Client: The target is a trafficking protein particle complex subunit from Mesangiospermae.

Target sequence: MASRSQLRLIFMQFSSITFGMAAIYSLYIINKSGGLIYYKDYGSSGRMDTNDSLRVASLWHSMHAISQQLSPVSGCTGIELLQADTFDLHCFQSLTGTKFFVVCEPGTQHMESLLKFSYELYTDYVLKNPFYEMEMPIRCELFDINLAQAVQKDRVAFLGR

Starting minibinder: DDEGERLPLRVILRANGKPVEIDVVNIKLSGDNTITIEVTYPDGSTAIFEATFDPDDPSKVTVTKIKEN

Computed backbone of the complex, before any changes:
Amino acid sequence: MASRSQLRLIFMQFSSITFGMAAIYSLYIINKSGGLIYYKDYGSSGRMDTNDSLRVASLWHSMHAISQQLSPVSGCTGIELLQADTFDLHCFQSLTGTKFFVVCEPGTQHMESLLKFSYELYTDYVLKNPFYEMEMPIRCELFDINLAQAVQKDRVAFLGR
Amino acid sequence: DDEGERLPLRVILRANGKPVEIDVVNIKLSGDNTITIEVTYPDGSTAIFEATFDPDDPSKVTVTKIKEN
């Protein structure tokens, strides 16, 4: 017995959640040498082709390296946040030089927590695999599934906070 | 420049455990594999850098400061 108004409210909430998922555009994991080892597109369009994703990954790696040289002080480890008109770029760098980038709508909060959680997934499902070699592309379904679930749940939790 | 693209960027870097903020006020093409980057620091000083990309490996970049206030 759901009324038409109740169905519209549910649909509007579903549409809002779907659009909120688009606030995170993409996530990249890039090895210390600049190689793309993981890419995920969270936008509505699906995915870039392989050449486009590799080109963008090289861009993020290069911007990270360039920004270290722009620092007015020594001891710079790299970008923490890059703010542009149409996007924010957050970066977390592990001690081994693996870089985690997320591209999102400007002002999206809690991206550092998302990247740190992504690093924890990487350590738990990828690095603890005795057959995985560092700097190789990630081919672990459990990593991909858990990351996708966390992005969905963390969007709701981030918005609820 | 990409003659019509003045897209200022704010960049927050991590240095010695502390955030360091810089403003990139202009980026333009200055060669086939070279860009020029103008920055402003929080104290008001400025600098110009030149970044050159390896044509065979775009992930390799060399950055040189070519001017400062």
């Amino acid at each position: 017995m759901a009324s038409r108004s109740q169905l519209r409210l549910i649909f509007m909430q579903f549409s809002s959640i779907t659009f909120g998922m688009a606030a995170i555009y993409s996530l990249y994991i890039i090895n210390k040498s600049g190689g793309l080892i993981y890419y995920k597109d969270y936008g509505s369009s699906g995915r870039m082709d392989t050449n486009d994703s590799l080109r963008v990954a090289s861009l993020w790696h290069s911007m990270h390296a360039i920004s270290q040289q722009l620092s007015p002080v020594s001891g710079c480890t790299g970008i923490e946040l890059l703010q542009a008109d149409t996007f924010d770029l957050h970066c977390f760098q592990s001690l081994t030089g693996t870089k985690f980038f997320v591209v999102c709508e400007p002002g999206t909060q809690h991206m550092e927590s998302l990247l740190k959680f992504s690093y924890e997934l990487y350590t738990d499902y990828v690095l603890k695999n005795p057959f995985y070699e560092m700097e190789m592309p990630i081919r672990c379904e459990l990593f991909d599934i858990n990351l996708a679930q966390a992005v969905q749940k963390d969007r709701v939790a981030f918005l609820g906070r | 420049d990409d003659e019509g693209e003045r897209l200022p960027l704010r960049v927050i870097l991590r240095a010695n455990g502390k955030p360091v903020e810089i403003d990139v006020v202009n980026i333009k093409l200055s060669g086939d594999n070279t860009i020029t980057i103008e920055v402003t620091y929080p104290d008001g000083s400025t600098a110009i850098f030149e970044a050159t990309f390896d044509p065979d490996d775009p992930s390799k970049v060399t950055v040189t400061k070519i001017k400062e206030n």

Consultant: Every structure and outcome here comes from computational prediction, with nothing measured in a laboratory.

Client: In the binder, Val11 lies against target Leu82, while Pro19 has no steady contact. Is Val11Met + Pro19Leu predicted to bind more strongly?

Consultant: Yes, it appears to, and it becomes the parent. Met11 keeps target Leu82, Leu19 reaches target Glu80, and binder Ile37 meets target Leu70. Longer hydrophobic side chains on these strands may bury more surface, though neither can take the credit alone.

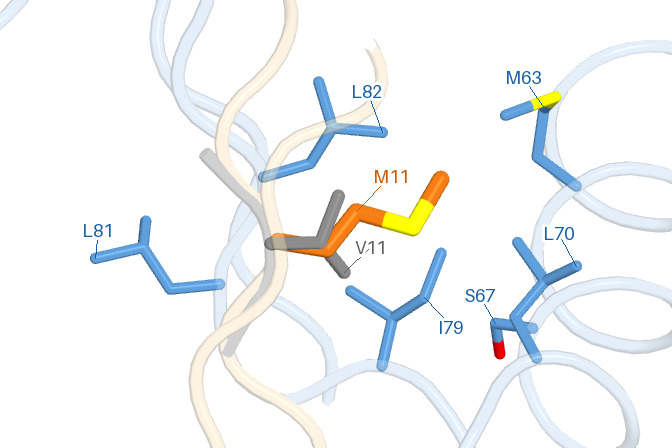
Val11Met near target Leu70, Ile79 and Leu82, with the old side chain gray, the new one orange and target residues blue. Dashes in these pictures mark polar contacts in a single prediction; a bond that most other predictions lack is treated as absent in the text.

Client: On the binder's first strand, Leu9 touches target Leu82 and Ala84, and Met11 touches Leu82. Is Leu9Ala + Met11Val worth synthesizing for tighter binding?

Consultant: No, it is predicted to bind worse. Both smaller residues still reach target Leu82, but Ala9 loses Ala84. Trimming them probably leaves this hydrophobic patch less well covered.

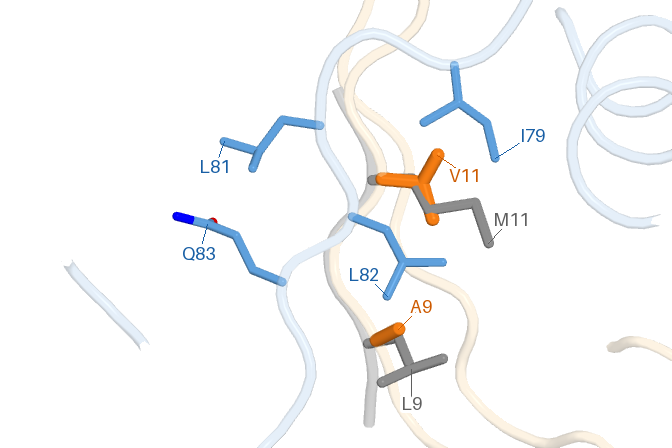
Leu9Ala + Met11Val near target Leu81, Leu82 and Gln83.

Client: Further along, Leu13 nestles among target Ser67, Ser71, Cys76 and Ile79, and Ala15 rests on Cys76. Is complex formation favoured or disfavoured by Leu13Ser + Ala15Gln?

Consultant: Disfavoured, in the prediction. Ser13 and Gln15 hydrogen bond to the target backbone at Gly78 and Ser74, respectively, but the leucine's packing disappears, as do binder Arg14's backbone bonds with target Thr77 and Gly78. The new polar contacts seem a poor exchange.

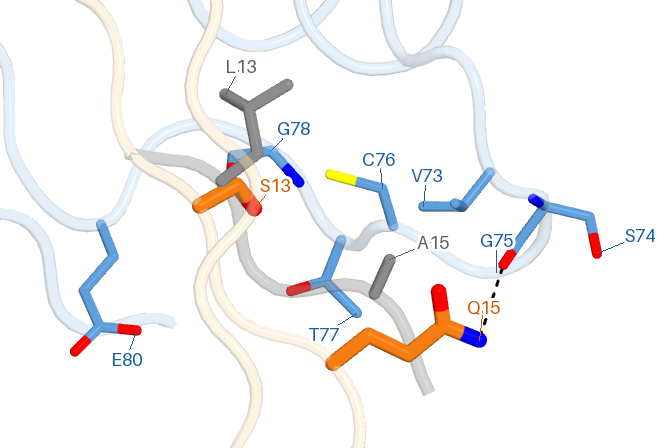
Leu13Ser + Ala15Gln beside target Ser74, Cys76 and Gly78.

Client: Asp1 has no lasting contact, and Phe49, on the fourth strand, leans on target Leu70. Would Asp1Tyr + Phe49Trp be a stronger or weaker candidate?

Consultant: Neither; it is predicted to be equivalent, so the parent stays. Tyr1 finds no partner. Trp49 adds target Gln69, but binder Ile37 and Val39 lose Leu70, so the larger ring may simply redistribute the packing.

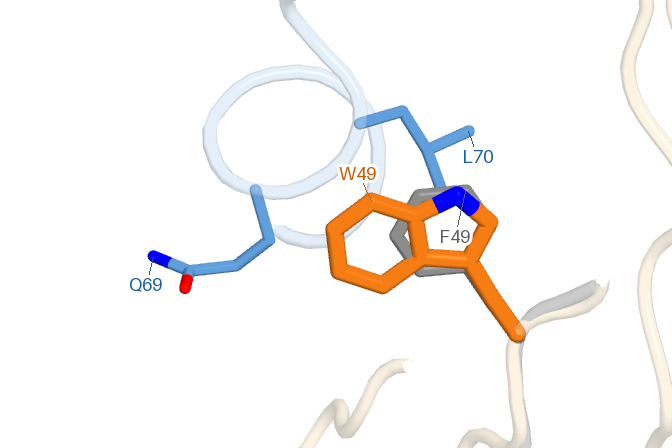
Phe49Trp beside target Gln69 and Leu70.

Client: Leu13 fills its pocket by target Ser67 and Ile79, and Ile37, on the third strand, touches target Ile66 and Leu70. Is Leu13Ile + Ile37Trp predicted to bind more strongly?

Consultant: No, it appears to bind far more weakly. Ile13 gains target Gly78 but loses Ser67 and Ile79, while Trp37 keeps only Ile66. Isoleucine branches nearer the backbone than leucine and may fit poorly, and the bulky tryptophan could also contribute.

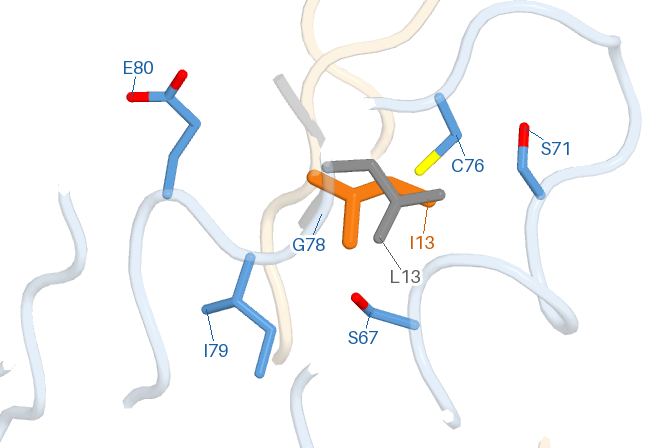
Leu13Ile among target Ser67, Ser71, Cys76 and Ile79.

Client: Arg10 pairs its backbone with target Gln83, and Ala51 sits against target Ile66. Is Arg10His + Ala51Tyr worth making?

Consultant: No, the prediction is worse binding. His10 keeps the backbone bond and also packs against target Gln83. Tyr51 still touches target Ile66, but binder Val61 no longer does, which suggests crowding without ruling out a cost from histidine.

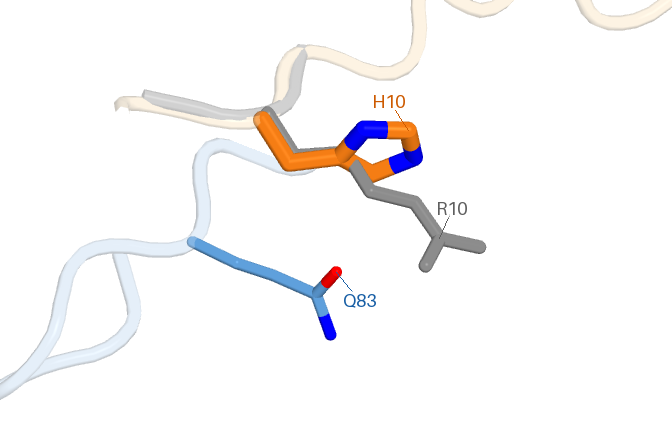
Arg10His beside target Gln83.

Client: Val24 only grazes target Leu70, on which Phe49 rests. Does Val24Pro + Phe49Val favour or disfavour the complex?

Consultant: It is predicted to disfavour it. The binder shifts, and Val49 touches target Ile66, Gln69 and Leu70, but binder Val61 and Val63 leave Ile66. Pro24 makes no steady contact. Proline lacks a backbone NH and could disturb the second strand, while losing the ring could loosen the packing.

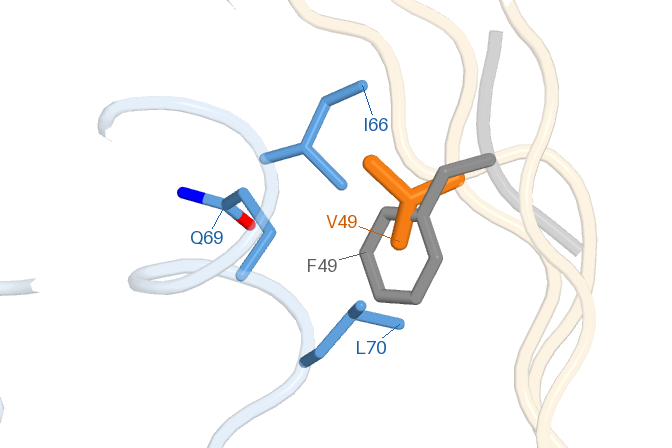
Phe49Val near target Ile66, Gln69 and Leu70.

Client: Leu29, on the second strand, has no steady contact, and the loop residue Pro58 just brushes target Ser62. Would Leu29Val + Pro58Leu be stronger or weaker?

Consultant: Stronger, by prediction, and it becomes the parent. Val29 meets target Arg4 and Leu7. Leu58 touches target Ala2, and the backbones of binder Leu58 and Ser59 hydrogen bond to target Ser62. Together the substitutions seem to extend the interface toward the target's N-terminal helix.

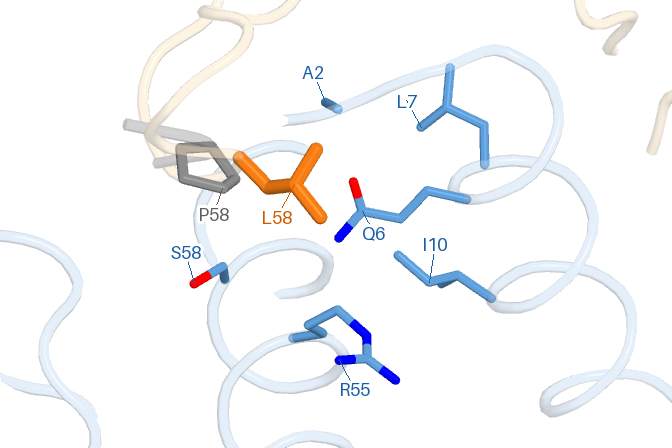
Pro58Leu near target Ala2, Leu7, Ile10 and Ser58.

Client: Ala15 touches target Cys76 at the end of the binder's first strand. Is Ala15Leu predicted to bind more strongly?

Consultant: No, it appears to bind more weakly. Leu15 adds target Val73 and Gly75, but binder Asn16 loses its hydrogen bonds to Ser74 and Gly75, and binder Val20 leaves Pro72. A large side chain probably pries this target loop away, which also fits the earlier glutamine variant.

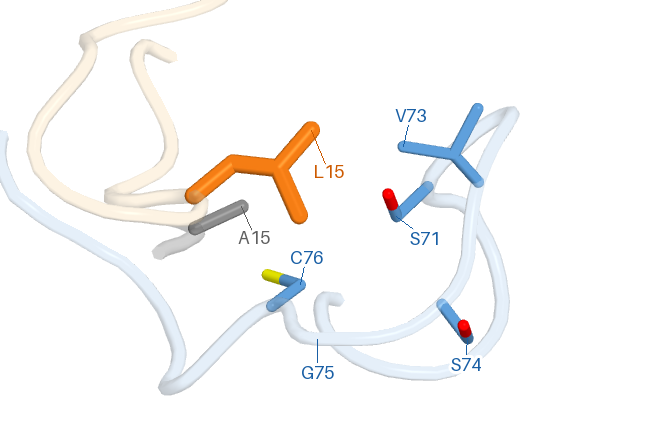
Ala15Leu beside target Val73, Gly75 and Cys76.

Client: Asn16 hydrogen bonds to the target backbone at Ser74 and Gly75, and Val29 touches target Arg4 and Leu7. Is Asn16Ala + Val29Ile worth synthesizing?

Consultant: Probably not; predicted binding is unchanged. Ala16 keeps the backbone bond to target Gly75 but loses Ser74, and Ile29 adds target Arg8. Either both changes matter little or they offset each other.

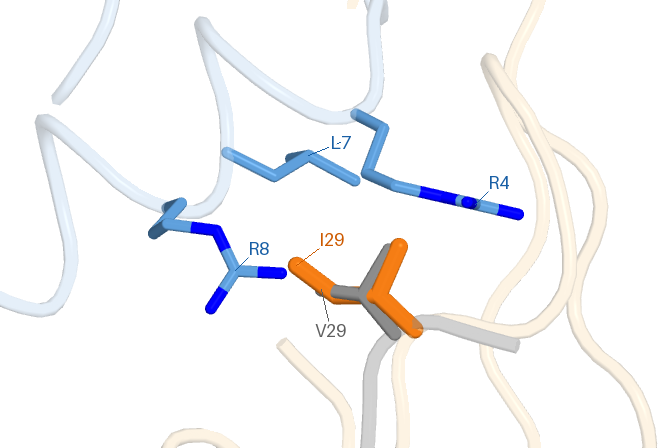
Val29Ile beside target Arg4, Leu7 and Arg8.

Client: With Leu13 in its pocket and Ala51 against target Ile66, is complex formation favoured or disfavoured by Leu13Ile + Ala51Gly?

Consultant: Strongly disfavoured, in the prediction. The binder moves, Ile13 again misses target Ser67, and Gly51 scarcely reaches Ile66. Both Ile13 variants fare much worse, which casts suspicion on that side chain's shape, although glycine can also destabilize a strand.

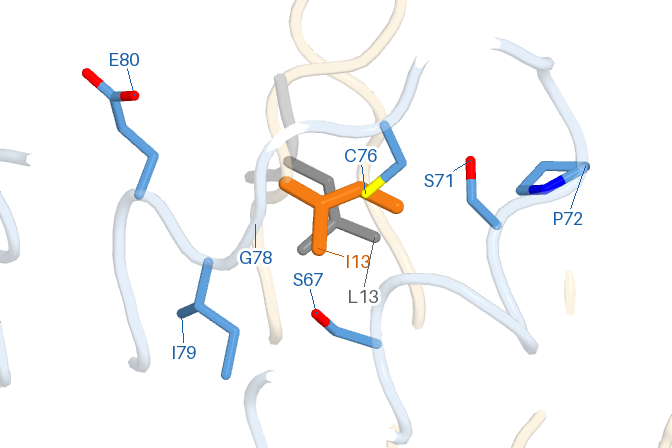
Leu13Ile near target Ser67, Ser71, Cys76 and Ile79.

Client: Ile12 pairs its backbone with target Glu80 and Leu81 and packs against Leu81, while Phe49 covers target Leu70. Would Ile12Met + Phe49Val be a stronger or weaker candidate?

Consultant: Much weaker, it is predicted. Both new residues keep those partners, but binder Ile37 loses target Leu70 and Val29 loses Arg4. The contacts hardly explain so large a drop. Val49 features in both this and an earlier weaker variant, so the ring may matter.

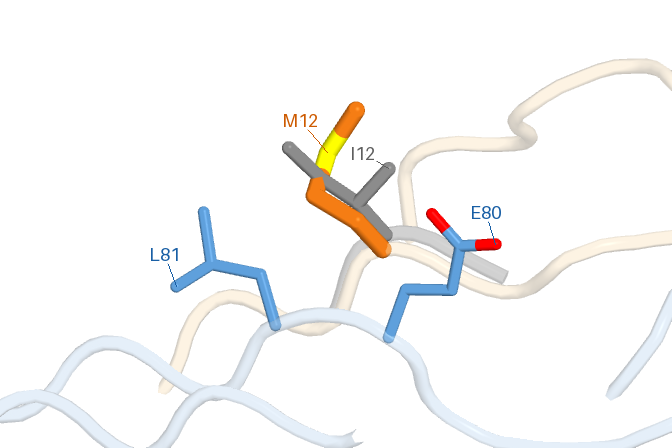
Ile12Met beside target Glu80 and Leu81.

Client: Asn33, in a binder loop, touches target Ala2. Is Asn33Tyr predicted to bind more strongly?

Consultant: No, it appears comparable. Tyr33 has no steady partner, so the contact with the target's N-terminus seems dispensable.

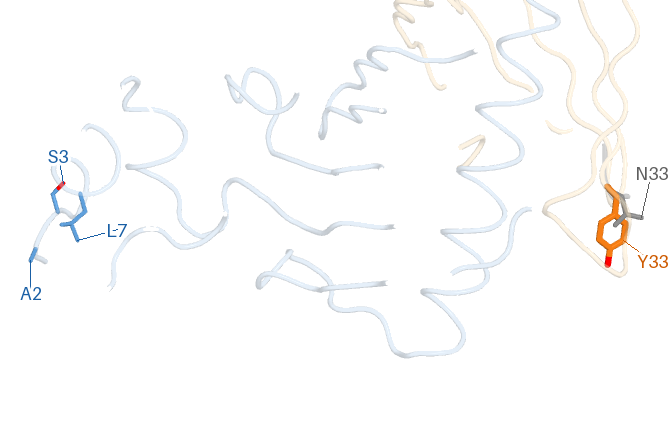
Asn33Tyr near target Ala2, Ser3 and Leu7.

Client: Asp2 skims target Arg4, and Pro55, in a loop, has backbone hydrogen bonds with target Met1 and Ala2. Is Asp2Ala + Pro55Glu worth making?

Consultant: Probably not; binding looks unchanged in the prediction. Neither new residue holds a contact. Chain ends are often mobile, which may be why these interactions count for little.

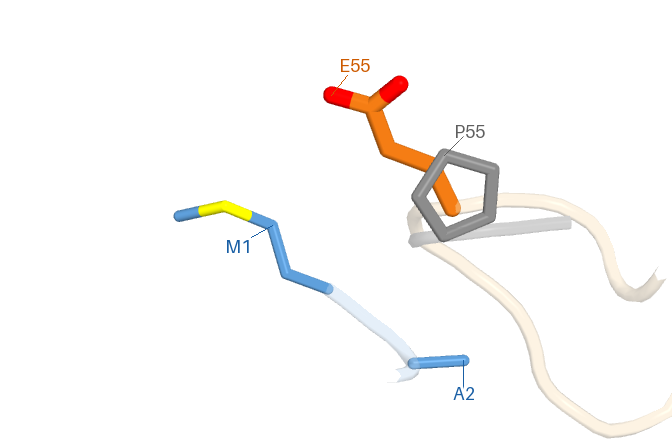
Pro55Glu near target Met1 and Ala2.

Client: Gly4, in the binder's N-terminal tail, has no stable contact. Is the complex favoured or disfavoured by Gly4Glu?

Consultant: Favoured, by prediction, and this becomes the parent. Glu4 has no steady partner either, but binder Glu5 forms a salt bridge with target Arg8, while binder Ile27 loses target Phe11 and Ile37 loses Ile66. The benefit seems indirect, perhaps from a less flexible, more acidic tail near the target's arginines.

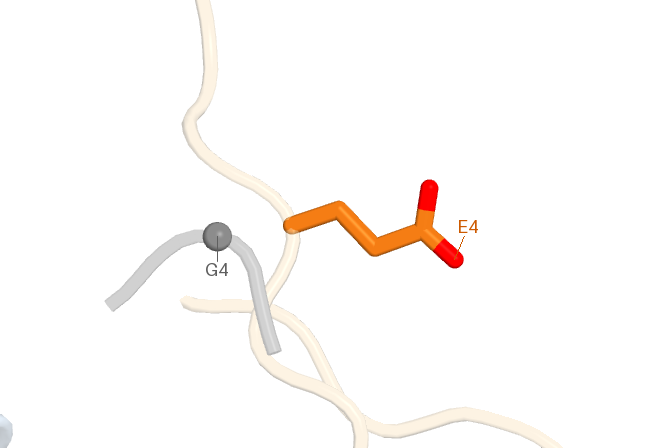
Gly4Glu, with no target residue close enough to be drawn.

Client: Leu9 covers target Leu82 and Ala84, and Ile22, on the second strand, touches target Leu70. Would Leu9Ser + Ile22Leu be stronger or weaker?

Consultant: Weaker, the prediction says. Both keep their partners, but binder Asp2 and Glu3 lose their salt bridges to target Arg4 and Arg8. Small, polar serine probably suits this hydrophobic patch poorly, in line with the Ala9 variant, though Leu22 may share the blame.

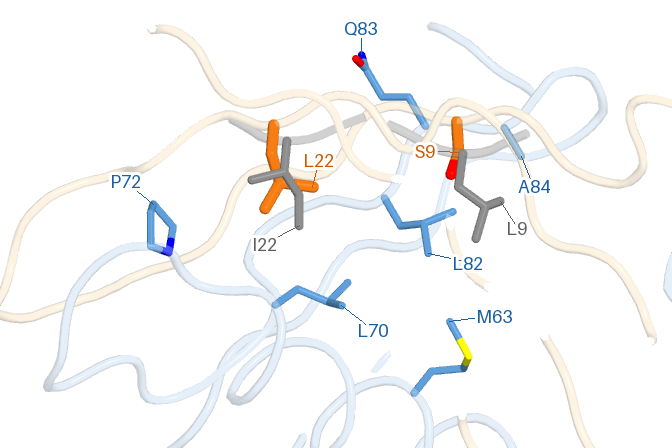
Leu9Ser + Ile22Leu near target Leu70, Leu82 and Ala84.

Client: Neither Ile27, on the second strand, nor Pro42, in a loop, now has a steady contact. Is Ile27Met + Pro42Glu predicted to bind more strongly?

Consultant: No, it appears comparable, so the parent stays. Met27 reaches target Phe11, and Glu42 finds no partner. Binder Glu4 gains a salt bridge to target Arg8 as Glu3 loses packing there, so these peripheral changes may roughly balance.

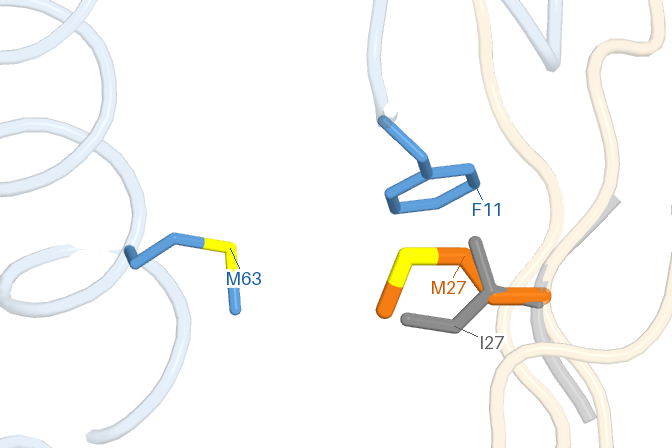
Ile27Met near target Phe11 and Met63.

Client: Which design comes out best overall?

Consultant: The one carrying Gly4Glu + Val11Met + Pro19Leu + Leu29Val + Pro58Leu. It is predicted to bind far better than the start, with a confidently modelled interface.

Its sequence: DDEEERLPLRMILRANGKLVEIDVVNIKVSGDNTITIEVTYPDGSTAIFEATFDPDDLSKVTVTKIKEN

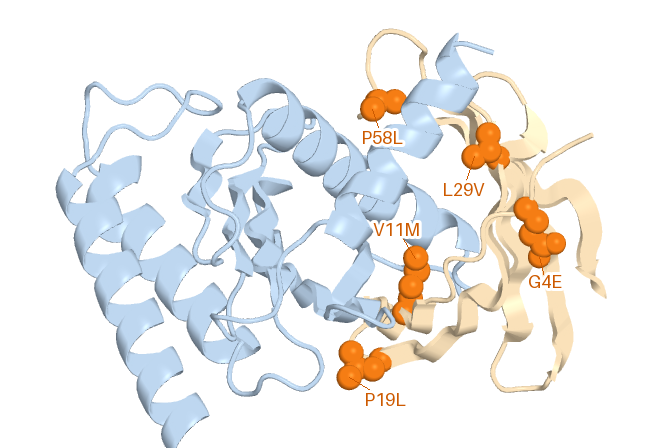
The whole final complex, with the target pale blue, the binder pale orange and side chains that differ from the start as orange spheres.

Client: What does this target want from a binder?

Consultant: The predictions favour a strand, binder residues 10 to 16, that pairs its backbone with the target between Gly75 and Gln83. Along it they favour leucine at 13 for the pocket by target Ser67 and Ile79, a small residue at 15 beside Cys76, and sizeable hydrophobic residues at 9 and 11 over Leu82.

Target Ile66 and Leu70 are best covered by the binder's hydrophobic face, including Ile22, Ile37, Val39, an aromatic ring at 49, alanine at 51, Val61 and Val63. At the edges, the best design has binder Leu19 by target Glu80, Val29 by Leu7, Leu58 by Ile10 and Ser62, and an acidic tail facing Arg4 and Arg8.

The predictions argue most directly against bulk at binder position 15. From paired substitutions, they also caution against shrinking 9 or 49, serine or isoleucine at 13, methionine at 12, proline at 24, tryptophan at 37, and tyrosine or glycine at 51. Added contacts tend not to help when they displace backbone pairing or existing packing.